# Nanobody recognition of a Flavobacterium HPt domain

The target is an HPt domain-containing protein from Flavobacterium, and the binder is a 117-residue nanobody.

Target sequence: MEKPNIEYINKLSRNEEVIKQKFIAVLKFELPIEVDAYYVSLHLKKWPQTMECIHKLKHKIAILGLENSYHLADEYEKSDPGSRKDLQLAFEKTLTLMLHFVNGI

Starting nanobody: QVQLVESGGGLVQAGGSLRLSCAASGITLSINHNAWYRQDPGKQRALVARILIGKTTLYDDSVKGRFTISRDNAKNTVHLQMNSLKPEDTAVYYCNAYDLLRGEEYWGQGTQVTVSS

A model of the two together, with the target as the first chain:
Amino acid sequence: MEKPNIEYINKLSRNEEVIKQKFIAVLKFELPIEVDAYYVSLHLKKWPQTMECIHKLKHKIAILGLENSYHLADEYEKSDPGSRKDLQLAFEKTLTLMLHFVNGI
Amino acid sequence: QVQLVESGGGLVQAGGSLRLSCAASGITLSINHNAWYRQDPGKQRALVARILIGKTTLYDDSVKGRFTISRDNAKNTVHLQMNSLKPEDTAVYYCNAYDLLRGEEYWGQGTQVTVSS
């Protein structure tokens, strides 16, 4: 099972602890806000807004090294209504895994 | 095992206030969606208020401006502050949590709110 990690954050920060902690702090602040915006868009049933939210969250998926989940999120963003439910469930599991991981670092 | 335990219901006069509390064990509320629902006799449970992971709140139109949902992540509790109560708010209120990871929904036992005219 694919797991979130900070390898990309280590690379971006060039392993400088102060810079690494700044990236982590931004992630801890932004992820819950972006996840909330996604779920609000679902509540409002506004798919174009949902697509925008998915697009933003793909960036965070990539930062956390979740390559397979990134491709699934891209497929979800481009999905038609008939195939959307399974993609949505998998995407939302990814969001939950990210929240768990970020809360624990 | 997940447990949700509601408290704070009771009898109150119209115009009064009540604060409902829901204590959770076996589930972390801060990484899941939490809600309060109400059930009238013979009817299905209806959403009253929901609080999202980042603490964004959503309300049924009938309670906007009167009810406030909140979550205390440190105590693993969710609350419903009910102000300006009306007789039509009389119902059994249920705490609800949705475990996003497992795809499972959990309910408390319910707490009776009775608003007299």

The site lies on the target's helices, within the stretches Pro32 to His43 and Leu89 to Asn103. Numbering is sequential along each chain, with no antibody scheme applied. Every structure and outcome here is a computed prediction, not an experimental result. Each design is compared with the parent sequence, the best found up to that point.

## Design 1

As a variant of the starting nanobody, leucine 52 to tyrosine in CDR2 is a stronger predicted binder. The start has no reliable pose, whereas Tyr52 lies against target Asp36, Tyr39, Val40 and His43 and hydrogen bonds to the histidine. A broad ring with a polar tip plausibly suits this mixed surface. The change is kept.

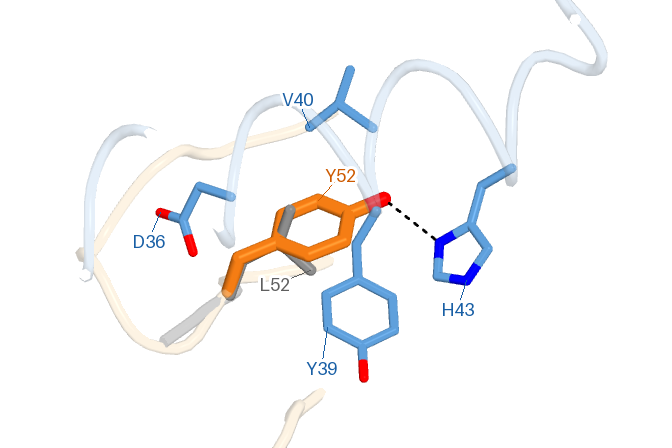
Leucine 52 to tyrosine, with the old side chain gray, the new one orange, and target Asp36, Tyr39, Val40 and His43 blue. The close-ups each come from a single predicted structure, whose polar contacts are dashed; the description keeps to bonds found in a majority of the models.

## Design 2

With tyrosine 52 to arginine and leucine 58 to isoleucine, both in CDR2, the predicted interaction is roughly preserved. The nanobody docks differently, however: Tyr52's contacts and Leu58's packing on target Leu44 disappear, and neither replacement touches the target steadily. These losses do not explain the even outcome. The parent stays.

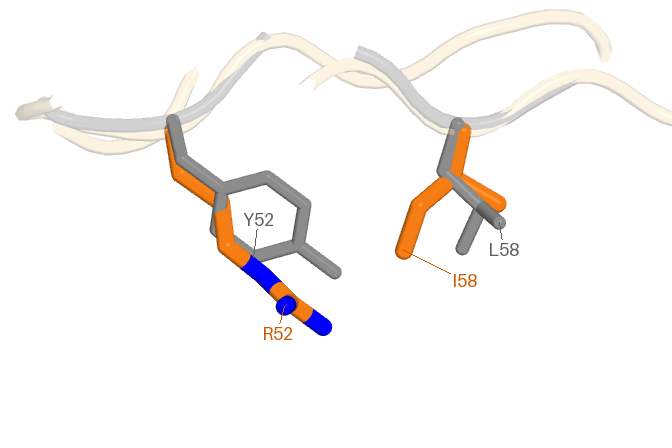
Tyrosine 52 to arginine and leucine 58 to isoleucine, with the old binder overlaid on the new pose and no target residue near enough to draw.

## Design 3

The leucine 101 to tyrosine variant gains predicted affinity. Both side chains rest on target Thr96 from CDR3. The ring may cover the helix better, though the contacts alone show no reason for the gain. Tyr101 is carried forward.

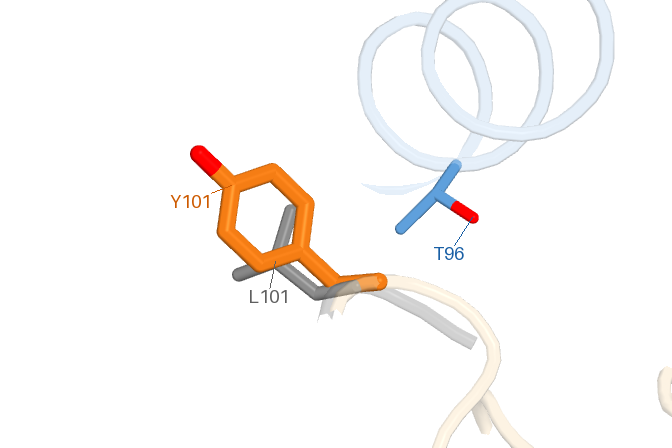
Leucine 101 to tyrosine beside target Thr96.

## Design 4

Combining threonine 56 to asparagine in CDR2 with leucine 100 to phenylalanine in CDR3 gives a much weaker predicted binder. No reliable pose remains. In the parent, Thr56 hydrogen bonds to target Asp36 through backbone and side chain, and Leu100 packs against target Tyr39. Altered bonding geometry or added bulk could be responsible. Neither change is kept.

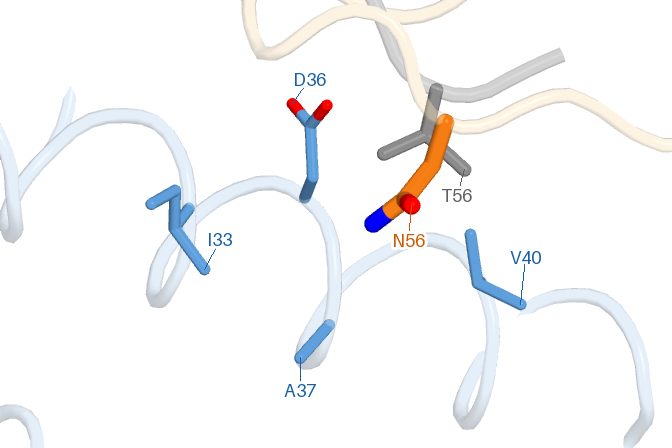
Threonine 56 to asparagine near target Asp36 and Val40.

## Design 5

With glycine 54 to leucine in CDR2, and leucine 100 to isoleucine and tyrosine 101 to leucine in CDR3, the modelled interaction is greatly weakened. The complex no longer settles into a clear arrangement. Leucine may disturb the backbone bond from Gly54 to target Asp36, but the design also alters the side chains meeting target Tyr39 and Thr96 and undoes an earlier gain. The parent stands.

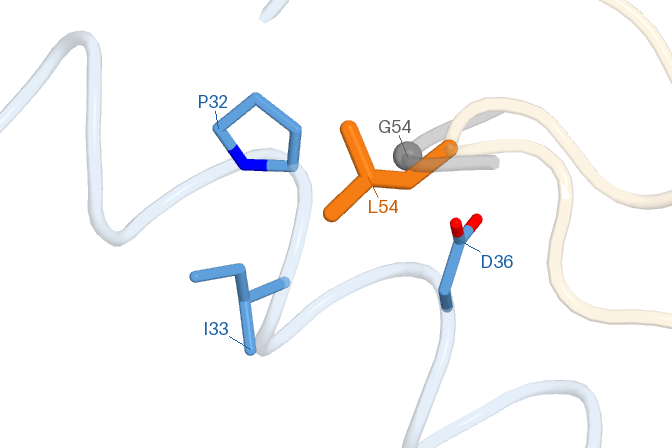
Glycine 54 to leucine near target Pro32, Ile33 and Asp36.

## Design 6

The variant carrying tyrosine 52 to serine and lysine 55 to arginine in CDR2, plus tyrosine 101 to tryptophan in CDR3, loses much predicted affinity. Its placement is uncertain. Serine cannot span the surface Tyr52 covers, although Lys55's backbone bond to target Asp36 or Tyr101's fit on target Thr96 may also suffer. All are discarded.

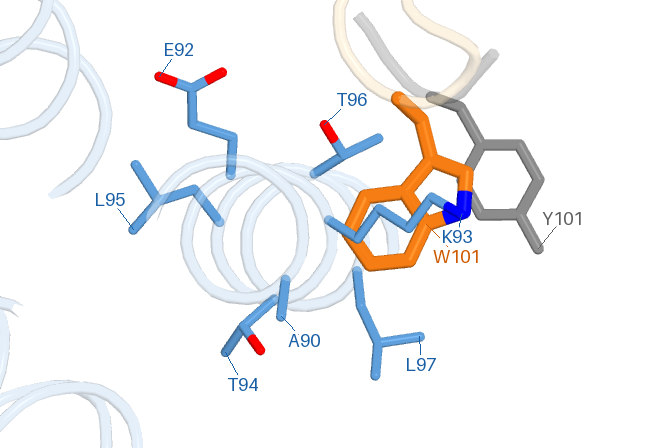
Tyrosine 101 to tryptophan, overlaid on the earlier pose, near target Lys93, Thr96 and Leu97.

## Design 7

Isoleucine 31 to valine in CDR1, together with glycine 103 to asparagine in CDR3, makes a stronger predicted binder. Position 31 has no lasting contact before or after, and the binder's new Asn103 only grazes target Leu89, so the contacts explain little. Both changes join the parent.

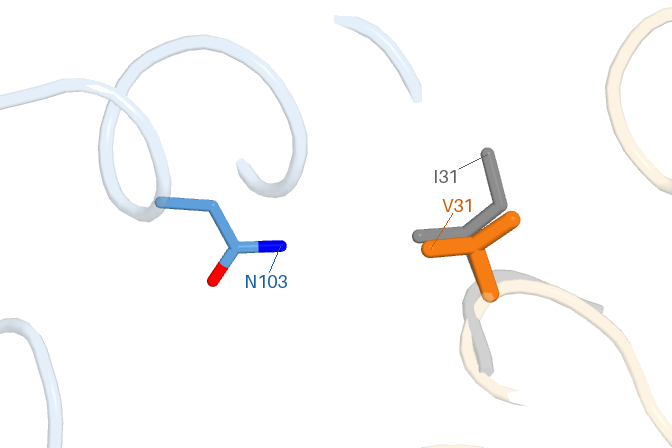
Isoleucine 31 to valine near target Asn103.

## Design 8

In the glycine 54 to lysine variant, the computed interaction is greatly weakened. Lys54 keeps the backbone bond to target Asp36 and reaches target Ile33, but the pose shifts, and binder Lys55 and Thr56 lose their hydrogen bonds to Asp36. New bonds from binder His33, Arg50 and Leu100 evidently do not compensate. This CDR2 turn probably needs glycine's small size or backbone freedom, and Gly54 stays.

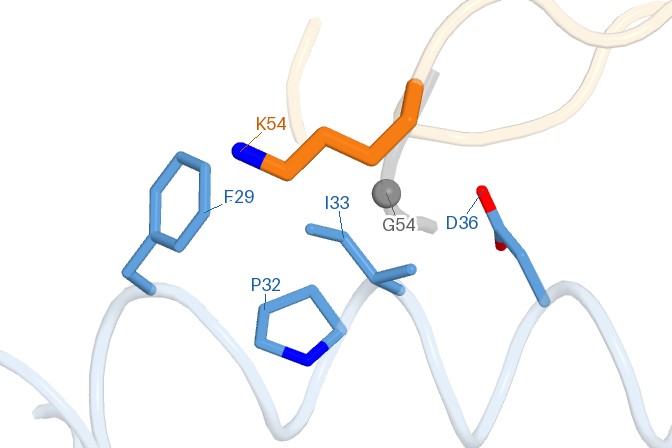
Glycine 54 to lysine beside target Pro32, Ile33 and Asp36.

## Design 9

The variant with arginine 50 to threonine in CDR2 and tyrosine 101 to asparagine in CDR3 loses much predicted affinity. Arg50 brushes target His43 and Tyr101 covers target Thr96, while their shorter replacements make no steady contact. Lost reach is a likely cause, at either position or both. The parent is retained.

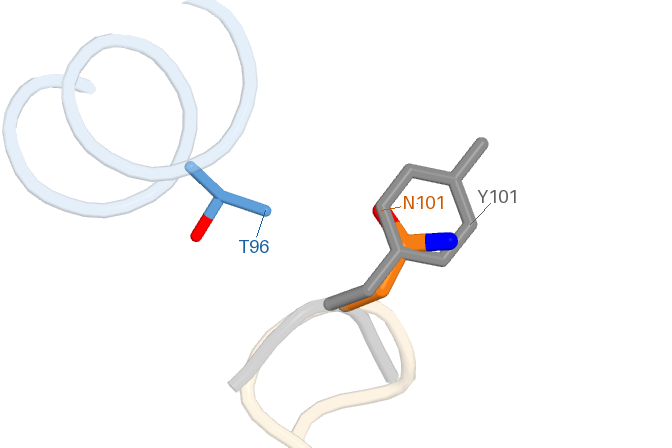
Tyrosine 101 to asparagine near target Thr96.

## Design 10

As a variant of the parent sequence, isoleucine 53 to tyrosine in CDR2 is predicted to bind about equally well. Tyrosine keeps the packing on target Leu99 and adds target Pro32, but the backbone bond to target Asp36 goes. The effects may cancel, and the change is not adopted.

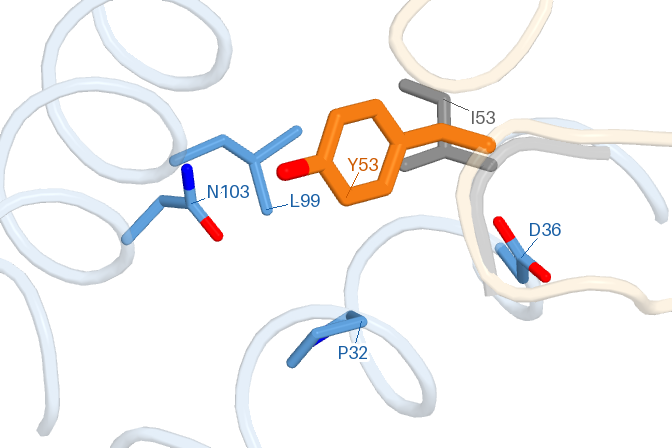
Isoleucine 53 to tyrosine among target Pro32, Asp36 and Leu99.

## Design 11

With isoleucine 53 to serine in CDR2 and leucine 100 to alanine in CDR3, the predicted interaction is greatly strengthened. Ser53 gives up target Leu99 but adds a hydroxyl bond to target Asp36 alongside the backbone one. Position 100 moves from target Tyr39 to Glu92. Binder Val31 now packs against target Leu99 and His100, and Tyr101 reaches target Lys93. Smaller side chains may let the loops seat more closely, though neither change is tested alone. Both are kept.

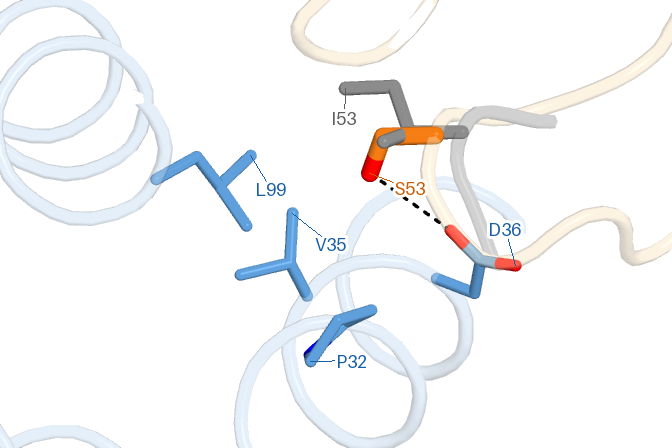
Isoleucine 53 to serine near target Asp36 and Leu99.

## Design 12

The valine 31 to leucine variant keeps its predicted affinity. Either CDR1 side chain lies against target Leu99 and His100, suggesting a patch that accepts aliphatic groups of different sizes. Binder Asn103 also settles onto target Leu89, without evident benefit. Val31 remains.

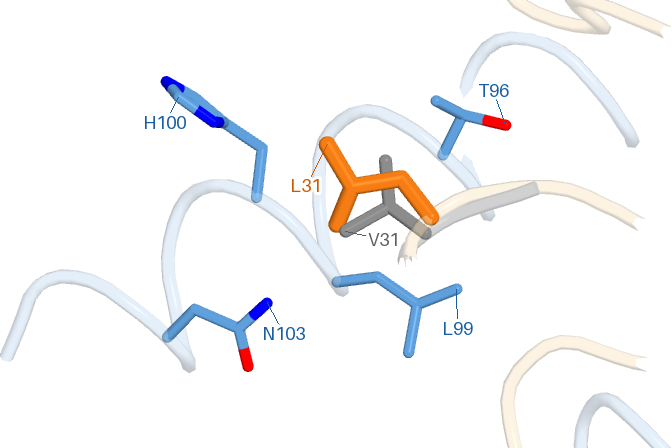
Valine 31 to leucine beside target Leu99 and His100.

## Design 13

Lysine 55 to glycine in CDR2 gives an equally effective predicted binder. The backbone bond to target Asp36 survives, so the positive side chain seems dispensable even near this acid. The parent is unchanged.

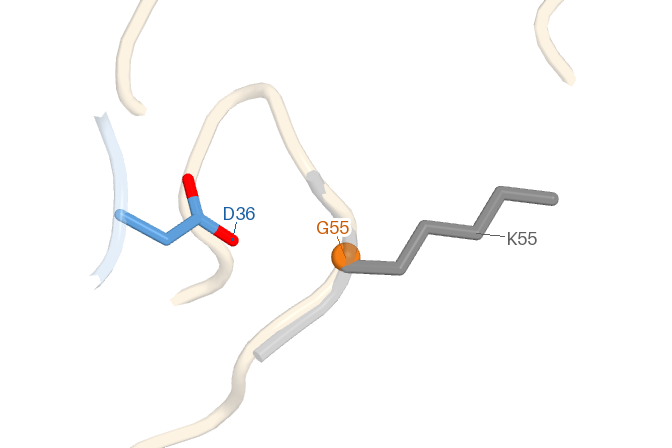
Lysine 55 to glycine beside target Asp36.

## Design 14

With glycine 54 to arginine in CDR2 and tyrosine 101 to valine in CDR3, the modelled interaction is weakened. Arg54 keeps its backbone bond and packs against target Pro32, Ile33 and Asp36, but binder Ser53 loses its side-chain bond to Asp36. Val101 holds target Thr96 and Leu97 but misses Lys93. Either change could be costly, despite new bonds from binder Val31 and Tyr98. Neither is kept.

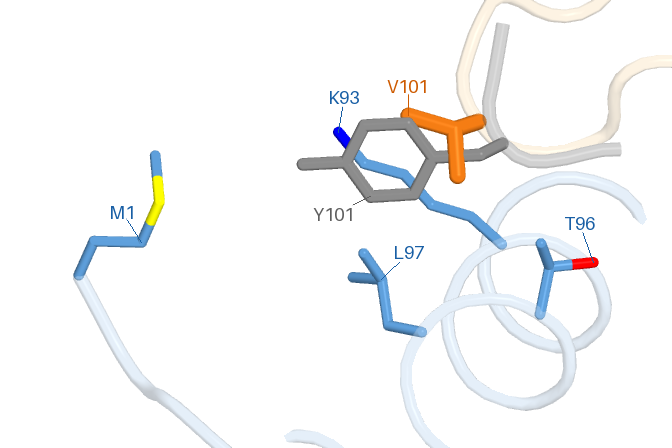
Tyrosine 101 to valine near target Lys93, Thr96 and Leu97.

## Design 15

The alanine 100 to aspartate variant loses predicted affinity. This CDR3 aspartate hydrogen bonds to target Tyr39, but also brings a negative charge close to target Glu92, where alanine simply packs. Repulsion probably outweighs the new bond, and Ala100 stays.

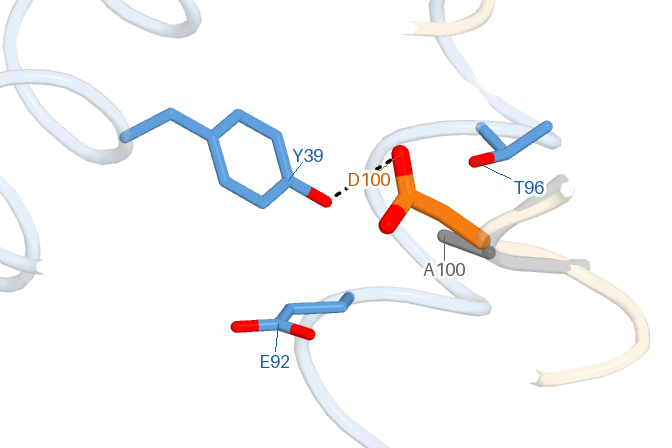
Alanine 100 to aspartate near target Tyr39 and Glu92.

## Design 16

Serine 30 to tyrosine and valine 31 to leucine in CDR1, with tyrosine 98 to arginine in CDR3, yield a stronger predicted binder. Where serine grazes target Asn103, Tyr30 packs and hydrogen bonds. Leu31 keeps valine's contacts, and Arg98 brushes target Leu89, as tyrosine does, and also the oppositely charged Glu92. Binder Asn32 and Arg50 gain bonds to target Thr96 and His43 respectively, while Ser53's side-chain bond to target Asp36 lapses. Since Leu31 alone is neutral, Tyr30 or Arg98 is the likelier contributor. All three are carried forward.

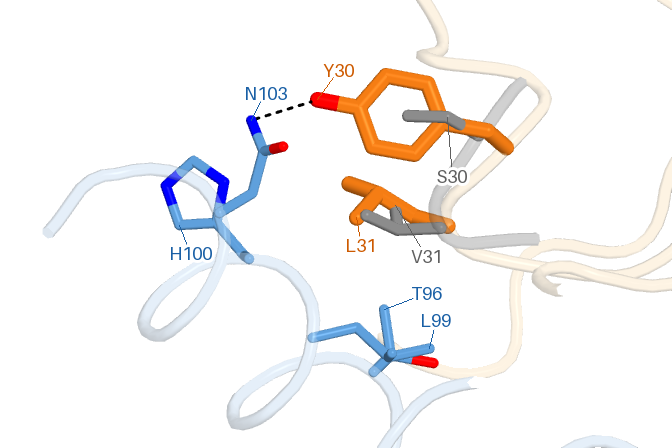
Valine 31 to leucine and serine 30 to tyrosine near target Leu99, His100 and Asn103.

## Design 17

With tyrosine 52 to phenylalanine and lysine 55 to glycine in CDR2, and asparagine 103 to aspartate in CDR3, the predicted interaction is weakened. Phe52 retains target Asp36, Tyr39 and Val40 but, lacking the hydroxyl, loses His43. Binder Asp103 leaves target Leu89, and the bonds gained by binder Asn32 and Arg50 disappear. Gly55 keeps its backbone bond and is tolerated alone in design 13, which points to the other changes. The parent stands.

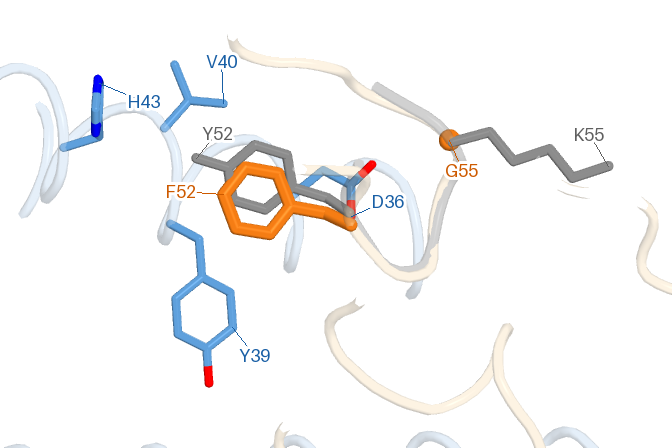
Tyrosine 52 to phenylalanine and lysine 55 to glycine near target Asp36, Tyr39, Val40 and His43.

## What the target asks of a binder

Design 16 is the best overall, with a confidently modelled interface and far stronger predicted binding than the start.

Final nanobody: QVQLVESGGGLVQAGGSLRLSCAASGITLYLNHNAWYRQDPGKQRALVARIYSGKTTLYDDSVKGRFTISRDNAKNTVHLQMNSLKPEDTAVYYCNARDAYRNEEYWGQGTQVTVSS

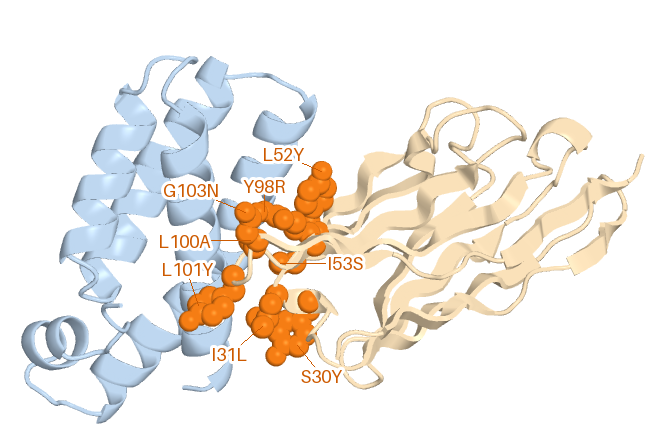
The final complex, with the target pale blue, the binder pale orange, and side chains that differ from the start as orange spheres.

The predictions favor a CDR2 turn that surrounds target Asp36 with backbone hydrogen bonds from positions 53 to 56, helped by the Thr56 hydroxyl. Glycine is preferred at 54, serine fits at 53, and the side chain at 55 appears expendable. In this pose, binder Tyr52 supplies a ring for target Tyr39 and Val40 and a hydroxyl for His43, which binder Arg50 also bonds.

Along the other helix, the favored binder has tyrosine at 30 for target Asn103, valine or leucine at 31 for target Leu99 and His100, and asparagine at 32 for target Thr96. A small, uncharged residue suits position 100, and Tyr101 spans target Lys93, Thr96 and Leu97.

The predictions argue against bulk at binder position 54 and negative charge beside target Glu92. Replacing Tyr101 or removing the Tyr52 hydroxyl also looks risky, though those changes appear only in combination with others.